The chemical problem at this site is how to satisfy backbone, nonpolar side chains and charges all at once. The target, a HicB-like antitoxin domain, presents a β-strand with hydrogen-bonding groups available along its edge, hydrophobic patches on either side, and a rim of acidic and basic residues. The starting design is a 65-residue minibinder. All structures and binding effects described here are computed, and none has been measured.

Target sequence: MRVVYPTLIEKSDDIYLVFVPDLMIYTEGRDLPKAIEMARDAISLKCLSIEDSKKEIPEPSNYEKVIDLAKDIHKGENFDYTKGIITMIDADLTRYRKKLDKKMVRKNLTIPGWMNAEAKRLNLNISRVLQEALEERFHALN

Starting binder: MESRAEIIIEILKLARKLQKEGFSDEEILKILQKLAKEYKIGFARYFRDGHFVIFMDDDEARYLQ

The binder's second strand, from His51 to Met56, runs along target residues Met24 to Gly29. Its first helix covers target Leu17 and Tyr26, while its first strand and tail meet the target helix bearing Met38, Ala42 and Leu45. Each design makes two substitutions in the template, meaning the best binder so far, which is initially the starting sequence.

Against the target, the Arg48Leu + Gln65Arg form is predicted to perform far worse than the template. Arg48, on the first strand, forms salt bridges with target Glu37 and Asp41, whereas leucine only grazes the target. Position 65 has no lasting contact in either form. The binder shifts and its Phe47 leaves target Met38 and Ala42, so the cost cannot be assigned simply to the missing salt bridges.

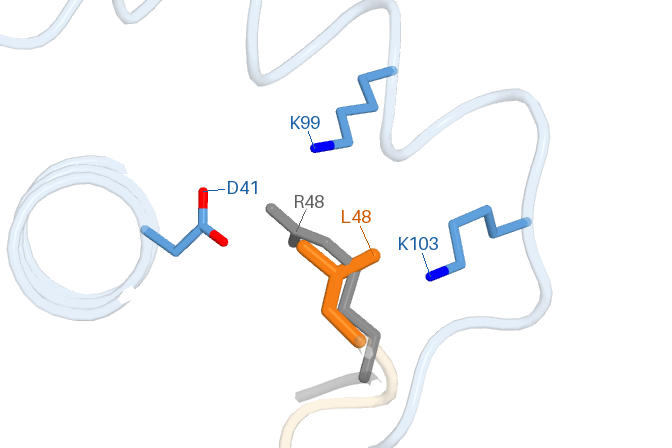
Arg48Leu near target Asp41, Lys99 and Lys103, with the old binder overlaid on the new pose, the old side chain gray, the new one orange and target residues blue. These views use one predicted model apiece and draw its polar contacts as dashes; a bond that most other predictions lack is treated as absent in the text.

The Glu6Tyr + His51Gln variant is expected to be a far worse binder than the template. Tyrosine removes a like-charge pairing between the first helix and target Glu77 but offers little contact in return. His51 lies against target Glu28, Gly29, Arg30, Lys34 and Met38, and glutamine keeps only the last two. Neighboring binder Phe52 also loses its backbone hydrogen bond to target Glu28, suggesting that the flat histidine ring helps seat this end of the strand.

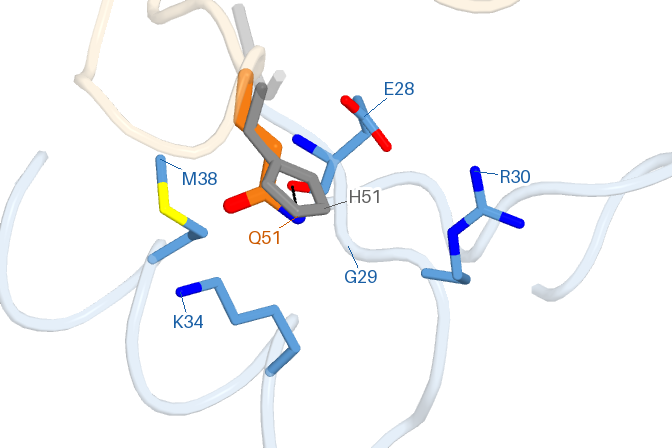
His51Gln with target Glu28, Gly29, Arg30, Lys34 and Met38.

For Phe47Leu + Arg48Gly, predicted binding improves, and this design becomes the template. Leucine retains the phenylalanine's contacts with target Met38, Asp41 and Ala42, giving up Leu45, and binder Val53 now reaches target Ala42. Glycine abandons both salt bridges, so these are evidently dispensable here. A smaller side chain and a more flexible backbone may let the hairpin settle against the target helix, though neither substitution is tested alone.

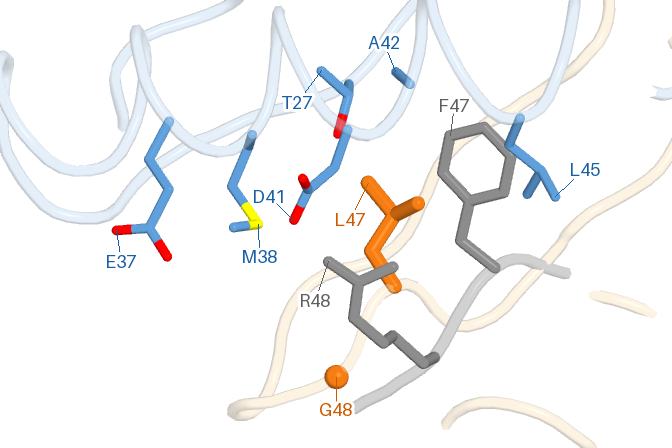
Phe47Leu and Arg48Gly with target Thr27, Glu37, Met38, Asp41, Ala42 and Leu45.

The Ala5Pro + Met56Val form performs better than the template in the model and replaces it. Proline, near the start of the first helix, adds target Ile73 to alanine's contact with target His74. Valine gives up methionine's reach to that same Ile73 but keeps the backbone hydrogen bond to target Met24 and the packing on Met24 and Tyr26. Binder Asp49 also gains a salt bridge with target Arg30. Proline suits a helix's first turn and valine favors strands, so either may help hold the bound shape.

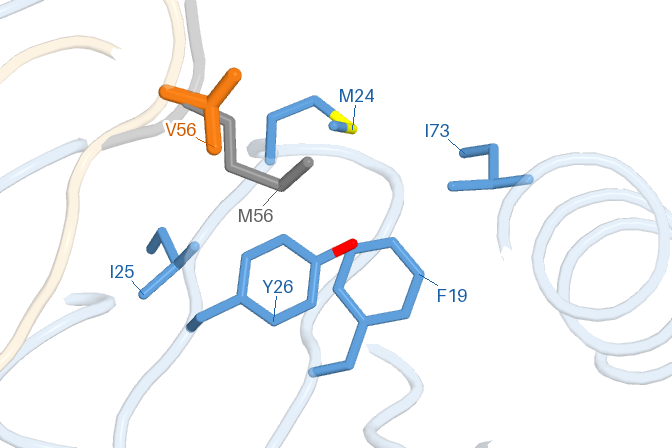
Met56Val with target Phe19, Met24, Ile25, Tyr26 and Ile73.

Ile8Ser + Val53Thr is predicted to be about as good a binder as the template, which is retained. Serine in the first helix still touches target Tyr26. Threonine, similar in shape to valine, loses target Ala42 but adds a hydrogen bond to target Thr27, which may offset the reduced nonpolar contact.

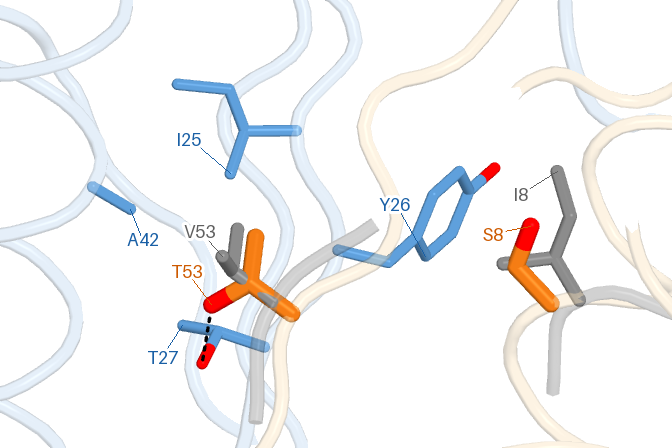
Val53Thr and Ile8Ser with target Ile25, Tyr26, Thr27 and Ala42.

With Ile8Ser + Val56Pro, modelled binding deteriorates. Serine again touches target Tyr26, and its presence in the preceding design points suspicion at the proline. Pro56 still rests on target Met24 and Tyr26, but the backbone hydrogen bond to Met24 disappears. Proline has no amide hydrogen to donate, a likely handicap in a paired strand.

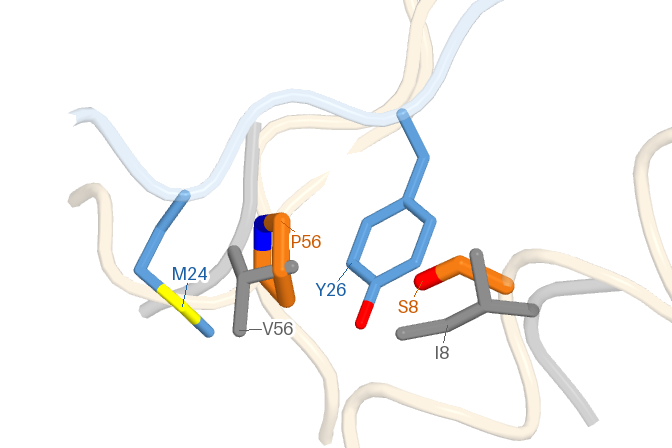
Val56Pro and Ile8Ser with target Met24 and Tyr26.

Against the target, Val53Ile + Ile54Val is computed to perform far worse than the template. Position 53 still meets target Thr27 and Ala42, and position 54 keeps its backbone bond to target Tyr26. Nearby, binder Phe55 loses target Ala42. The extra carbon at 53 may crowd the interface, but the largely preserved contacts do not explain so large a drop.

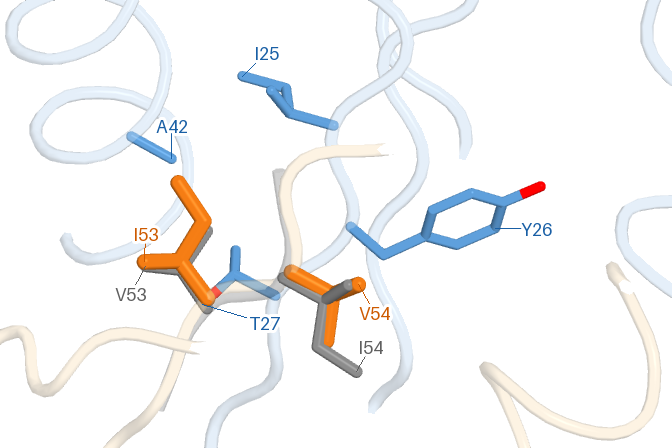
Val53Ile and Ile54Val with target Ile25, Tyr26, Thr27 and Ala42.

The Pro5Leu + Val56Met variant is a worse predicted binder than the template. Leucine trades target Ile73 for Tyr26 and Phe79 while keeping His74, and the restored methionine reaches Ile73 again. Both larger side chains touch more of the target, yet the binder moves and its Asp49 loses target Arg30 and its packing on Lys34. Added bulk at one end may unseat the other.

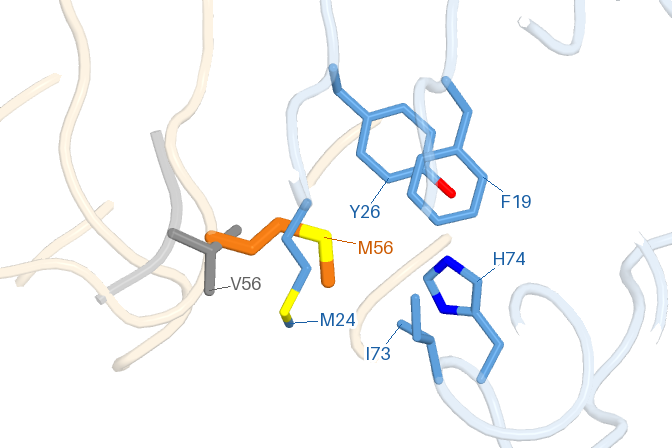
Val56Met with target Phe19, Met24, Tyr26, Ile73 and His74.

For Ile8Ser + Leu47Pro, expected binding deteriorates sharply. Serine keeps its contact with target Tyr26 and has been tolerated before, making proline the likelier cause. Position 47 no longer touches target Met38, and binder Asp49 loses its backbone bond to target Arg30. Proline plausibly distorts the first strand and the turn beyond it.

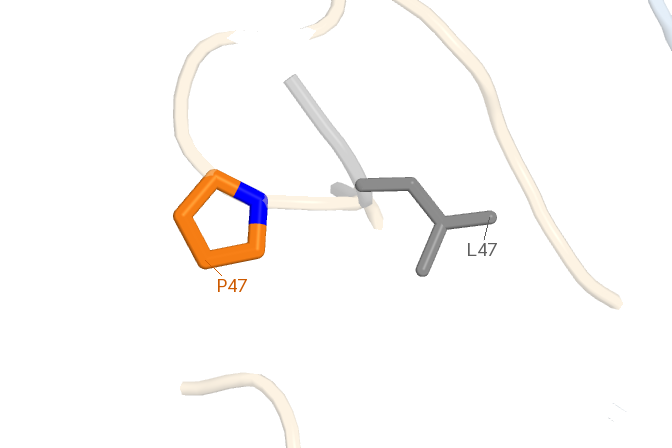
Leu47Pro with the old binder overlaid on the new pose and no target residue close enough to draw.

The Glu6Arg + Phe52Gln form performs far worse than the template in the prediction. Arginine looks complementary to target Glu77 but makes only glancing contact. Glutamine keeps the backbone bond to target Thr27 and loses the one to Glu28, and the binder changes position. Because Phe52 engages the target through hydrogen bonds rather than packing, its ring may matter chiefly in supporting the binder's own fold.

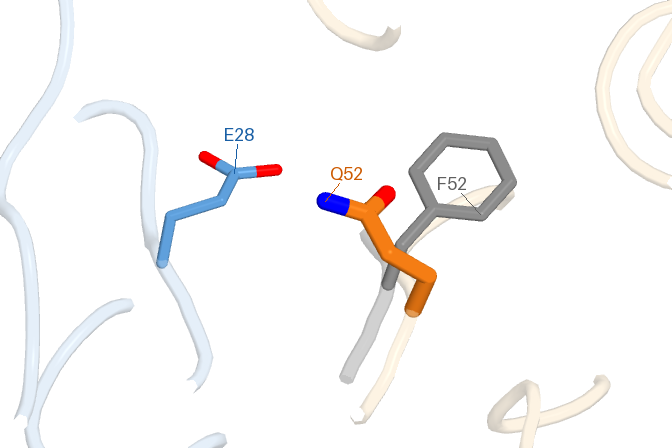
Phe52Gln with target Glu28.

Arg16Gln + Phe55Lys is modelled as a far worse binder than the template. On the first helix, glutamine replaces a salt bridge to target Asp14 with a hydrogen bond to that residue's backbone. Phe55 spans target Ile25, Ala42, Leu45 and Lys46, whereas lysine keeps only Ile25. Placing a flexible, charged chain in this mostly nonpolar pocket is the more probable source of the loss.

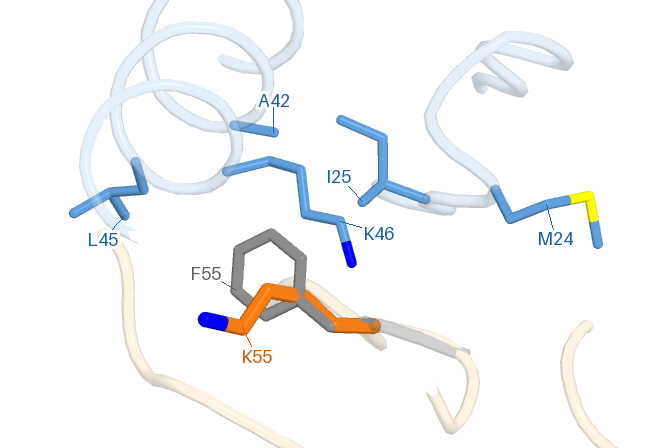
Phe55Lys with target Met24, Ile25, Ala42, Leu45 and Lys46.

With Arg45Val + His51Glu, predicted binding falls steeply. Valine on the first strand does not reach target Leu45 as arginine does. Glutamate gives up the template histidine's hydrogen bonds to target Glu28 and Arg30, retaining only packing on Lys34 and Met38. This repeats the retreat seen with glutamine and supports a role for the ring, although valine may share the cost.

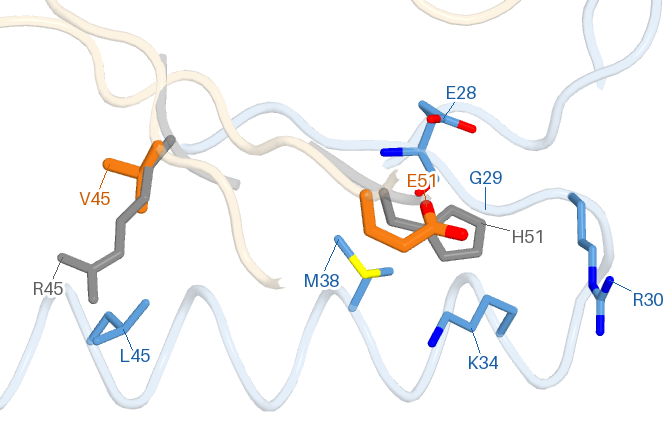
His51Glu and Arg45Val with target Glu28, Gly29, Arg30, Lys34, Met38 and Leu45.

Against the target, Arg45Pro + Arg62Lys is expected to perform far worse than the template. Position 45 loses target Leu45, and lysine in the tail, despite conserving the charge, loses the backbone hydrogen bond to target Ser49. Binder Leu47 and Asp49 also let go of target Met38 and Arg30, respectively, which would fit proline disturbing the hairpin.

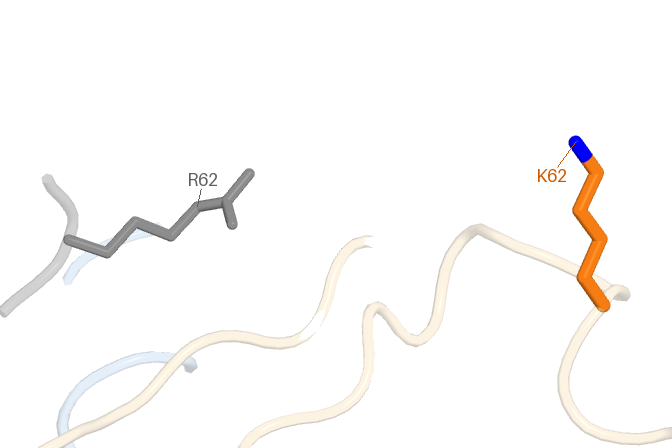
Arg62Lys with the old binder overlaid on the new pose and no target residue near enough to show.

The Ile8Phe + Phe55Tyr variant is computed to bind about as well as the template, which stays in place. Phe8 rests on target Tyr26, as isoleucine and serine do. Tyr55 keeps target Ile25, Ala42 and Lys46, loses Leu45, and adds a hydrogen bond to the Ala42 backbone. The pocket appears to accept a hydroxyl when the aromatic ring remains.

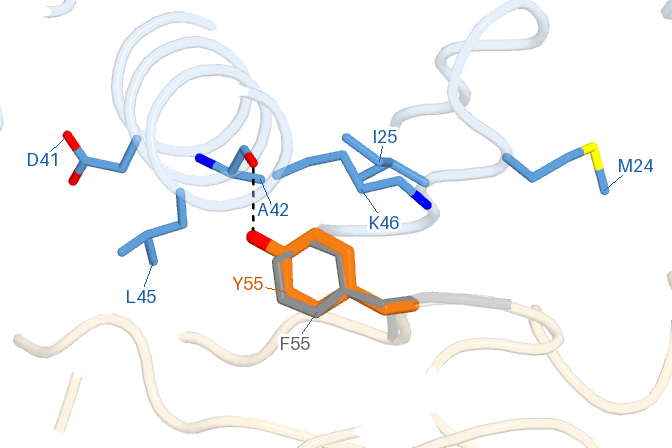
Phe55Tyr with target Met24, Ile25, Asp41, Ala42, Leu45 and Lys46.

For Leu12Met + Phe55Glu, modelled binding deteriorates greatly. Methionine in the first helix keeps target Thr27 and Glu28 but loses leucine's contacts with Leu17 and Tyr26. Glutamate forms a salt bridge with target Lys46 while leaving Ala42 and Leu45, and the binder shifts. Nonpolar packing shrinks on both sides of the strand, and the new ion pair apparently cannot compensate.

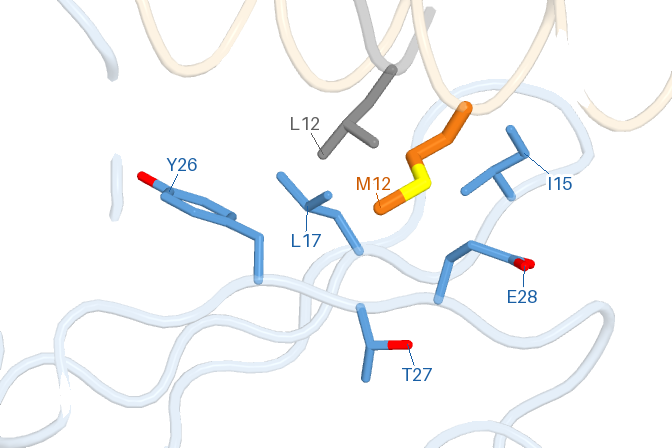
Leu12Met with target Ile15, Leu17, Tyr26, Thr27 and Glu28.

The Asp49Glu + Tyr63Phe form is predicted to perform on a par with the template and is not carried forward. In the hairpin turn, glutamate keeps the backbone bond to target Arg30 and the salt bridge to Lys34, though it loses the Arg30 salt bridge and approaches the like-charged target Glu37. Phe63 covers target Leu45, Lys46 and Ser49 just as tyrosine does, so the hydroxyl seems unnecessary.

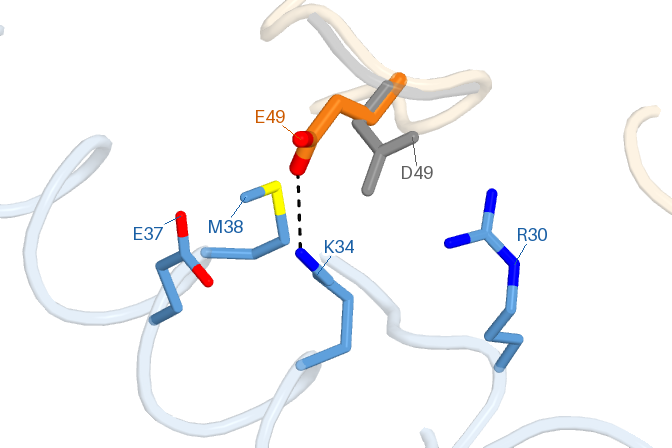
Asp49Glu with target Arg30, Lys34, Glu37 and Met38.

Arg45Val + Val53Phe is expected to be a far worse binder than the template. Valine hardly reaches target Leu45, which Phe53 now contacts along with Thr27 and Ala42. Binder Asp49 meanwhile loses its bonds to target Arg30. The large ring may wedge the hairpin away, but Arg45Val also appears in another poorly scoring design, so the cause remains uncertain.

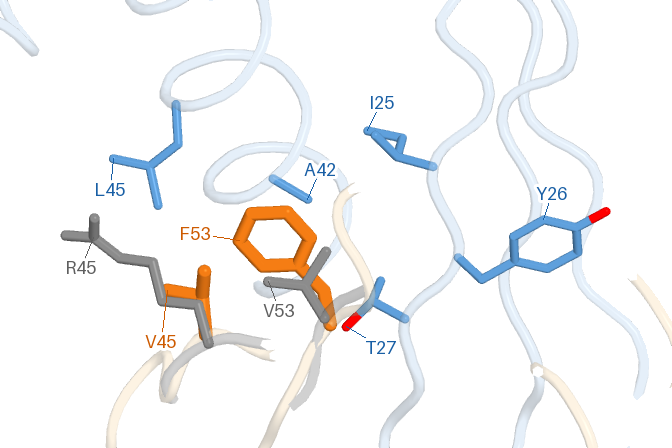
Val53Phe and Arg45Val with target Ile25, Tyr26, Thr27, Ala42 and Leu45.

The best design overall carries Ala5Pro + Phe47Leu + Arg48Gly + Met56Val. It is predicted to bind far better than the starting sequence, with a confidently modelled interface.

Final binder: MESRPEIIIEILKLARKLQKEGFSDEEILKILQKLAKEYKIGFARYLGDGHFVIFVDDDEARYLQ

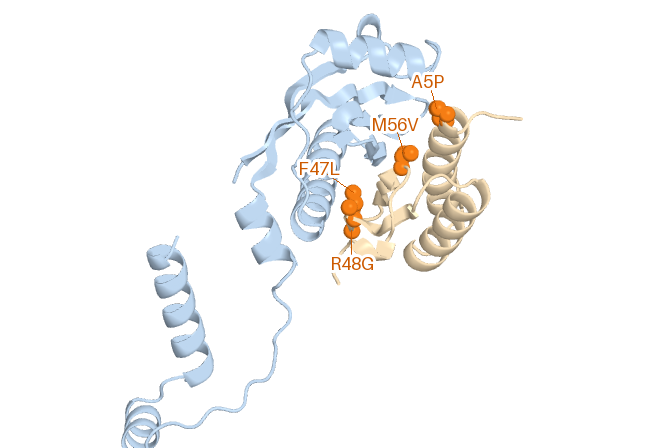
The final complex, with the target pale blue, the binder pale orange and side chains that differ from the start shown as orange spheres.

The predictions favor a binder whose strand pairs through positions 52, 54 and 56 with the target backbone between Met24 and Glu28. Along that strand they favor histidine at 51 against target Glu28 to Arg30, a side chain the size of valine or threonine at 53, and an aromatic ring at 55 over target Ile25 and Ala42. Around it, they support Leu12 on target Leu17 and Tyr26, an acid at 49 near target Lys34, and an aromatic residue at 63 on target Leu45. Pro5 with Val56, and Leu47 with Gly48, are favored as pairs, while position 8 accepts both small and large side chains.

The changes to avoid, on this computed evidence, are proline within either strand, charge at 55 and added bulk at 53. Replacing Arg45, Phe52 or Ile54 also calls for caution. Since substitutions come in pairs, these assignments are inferences, but together they suggest that this target rewards a closely seated strand and hairpin more than extra salt bridges or larger side chains.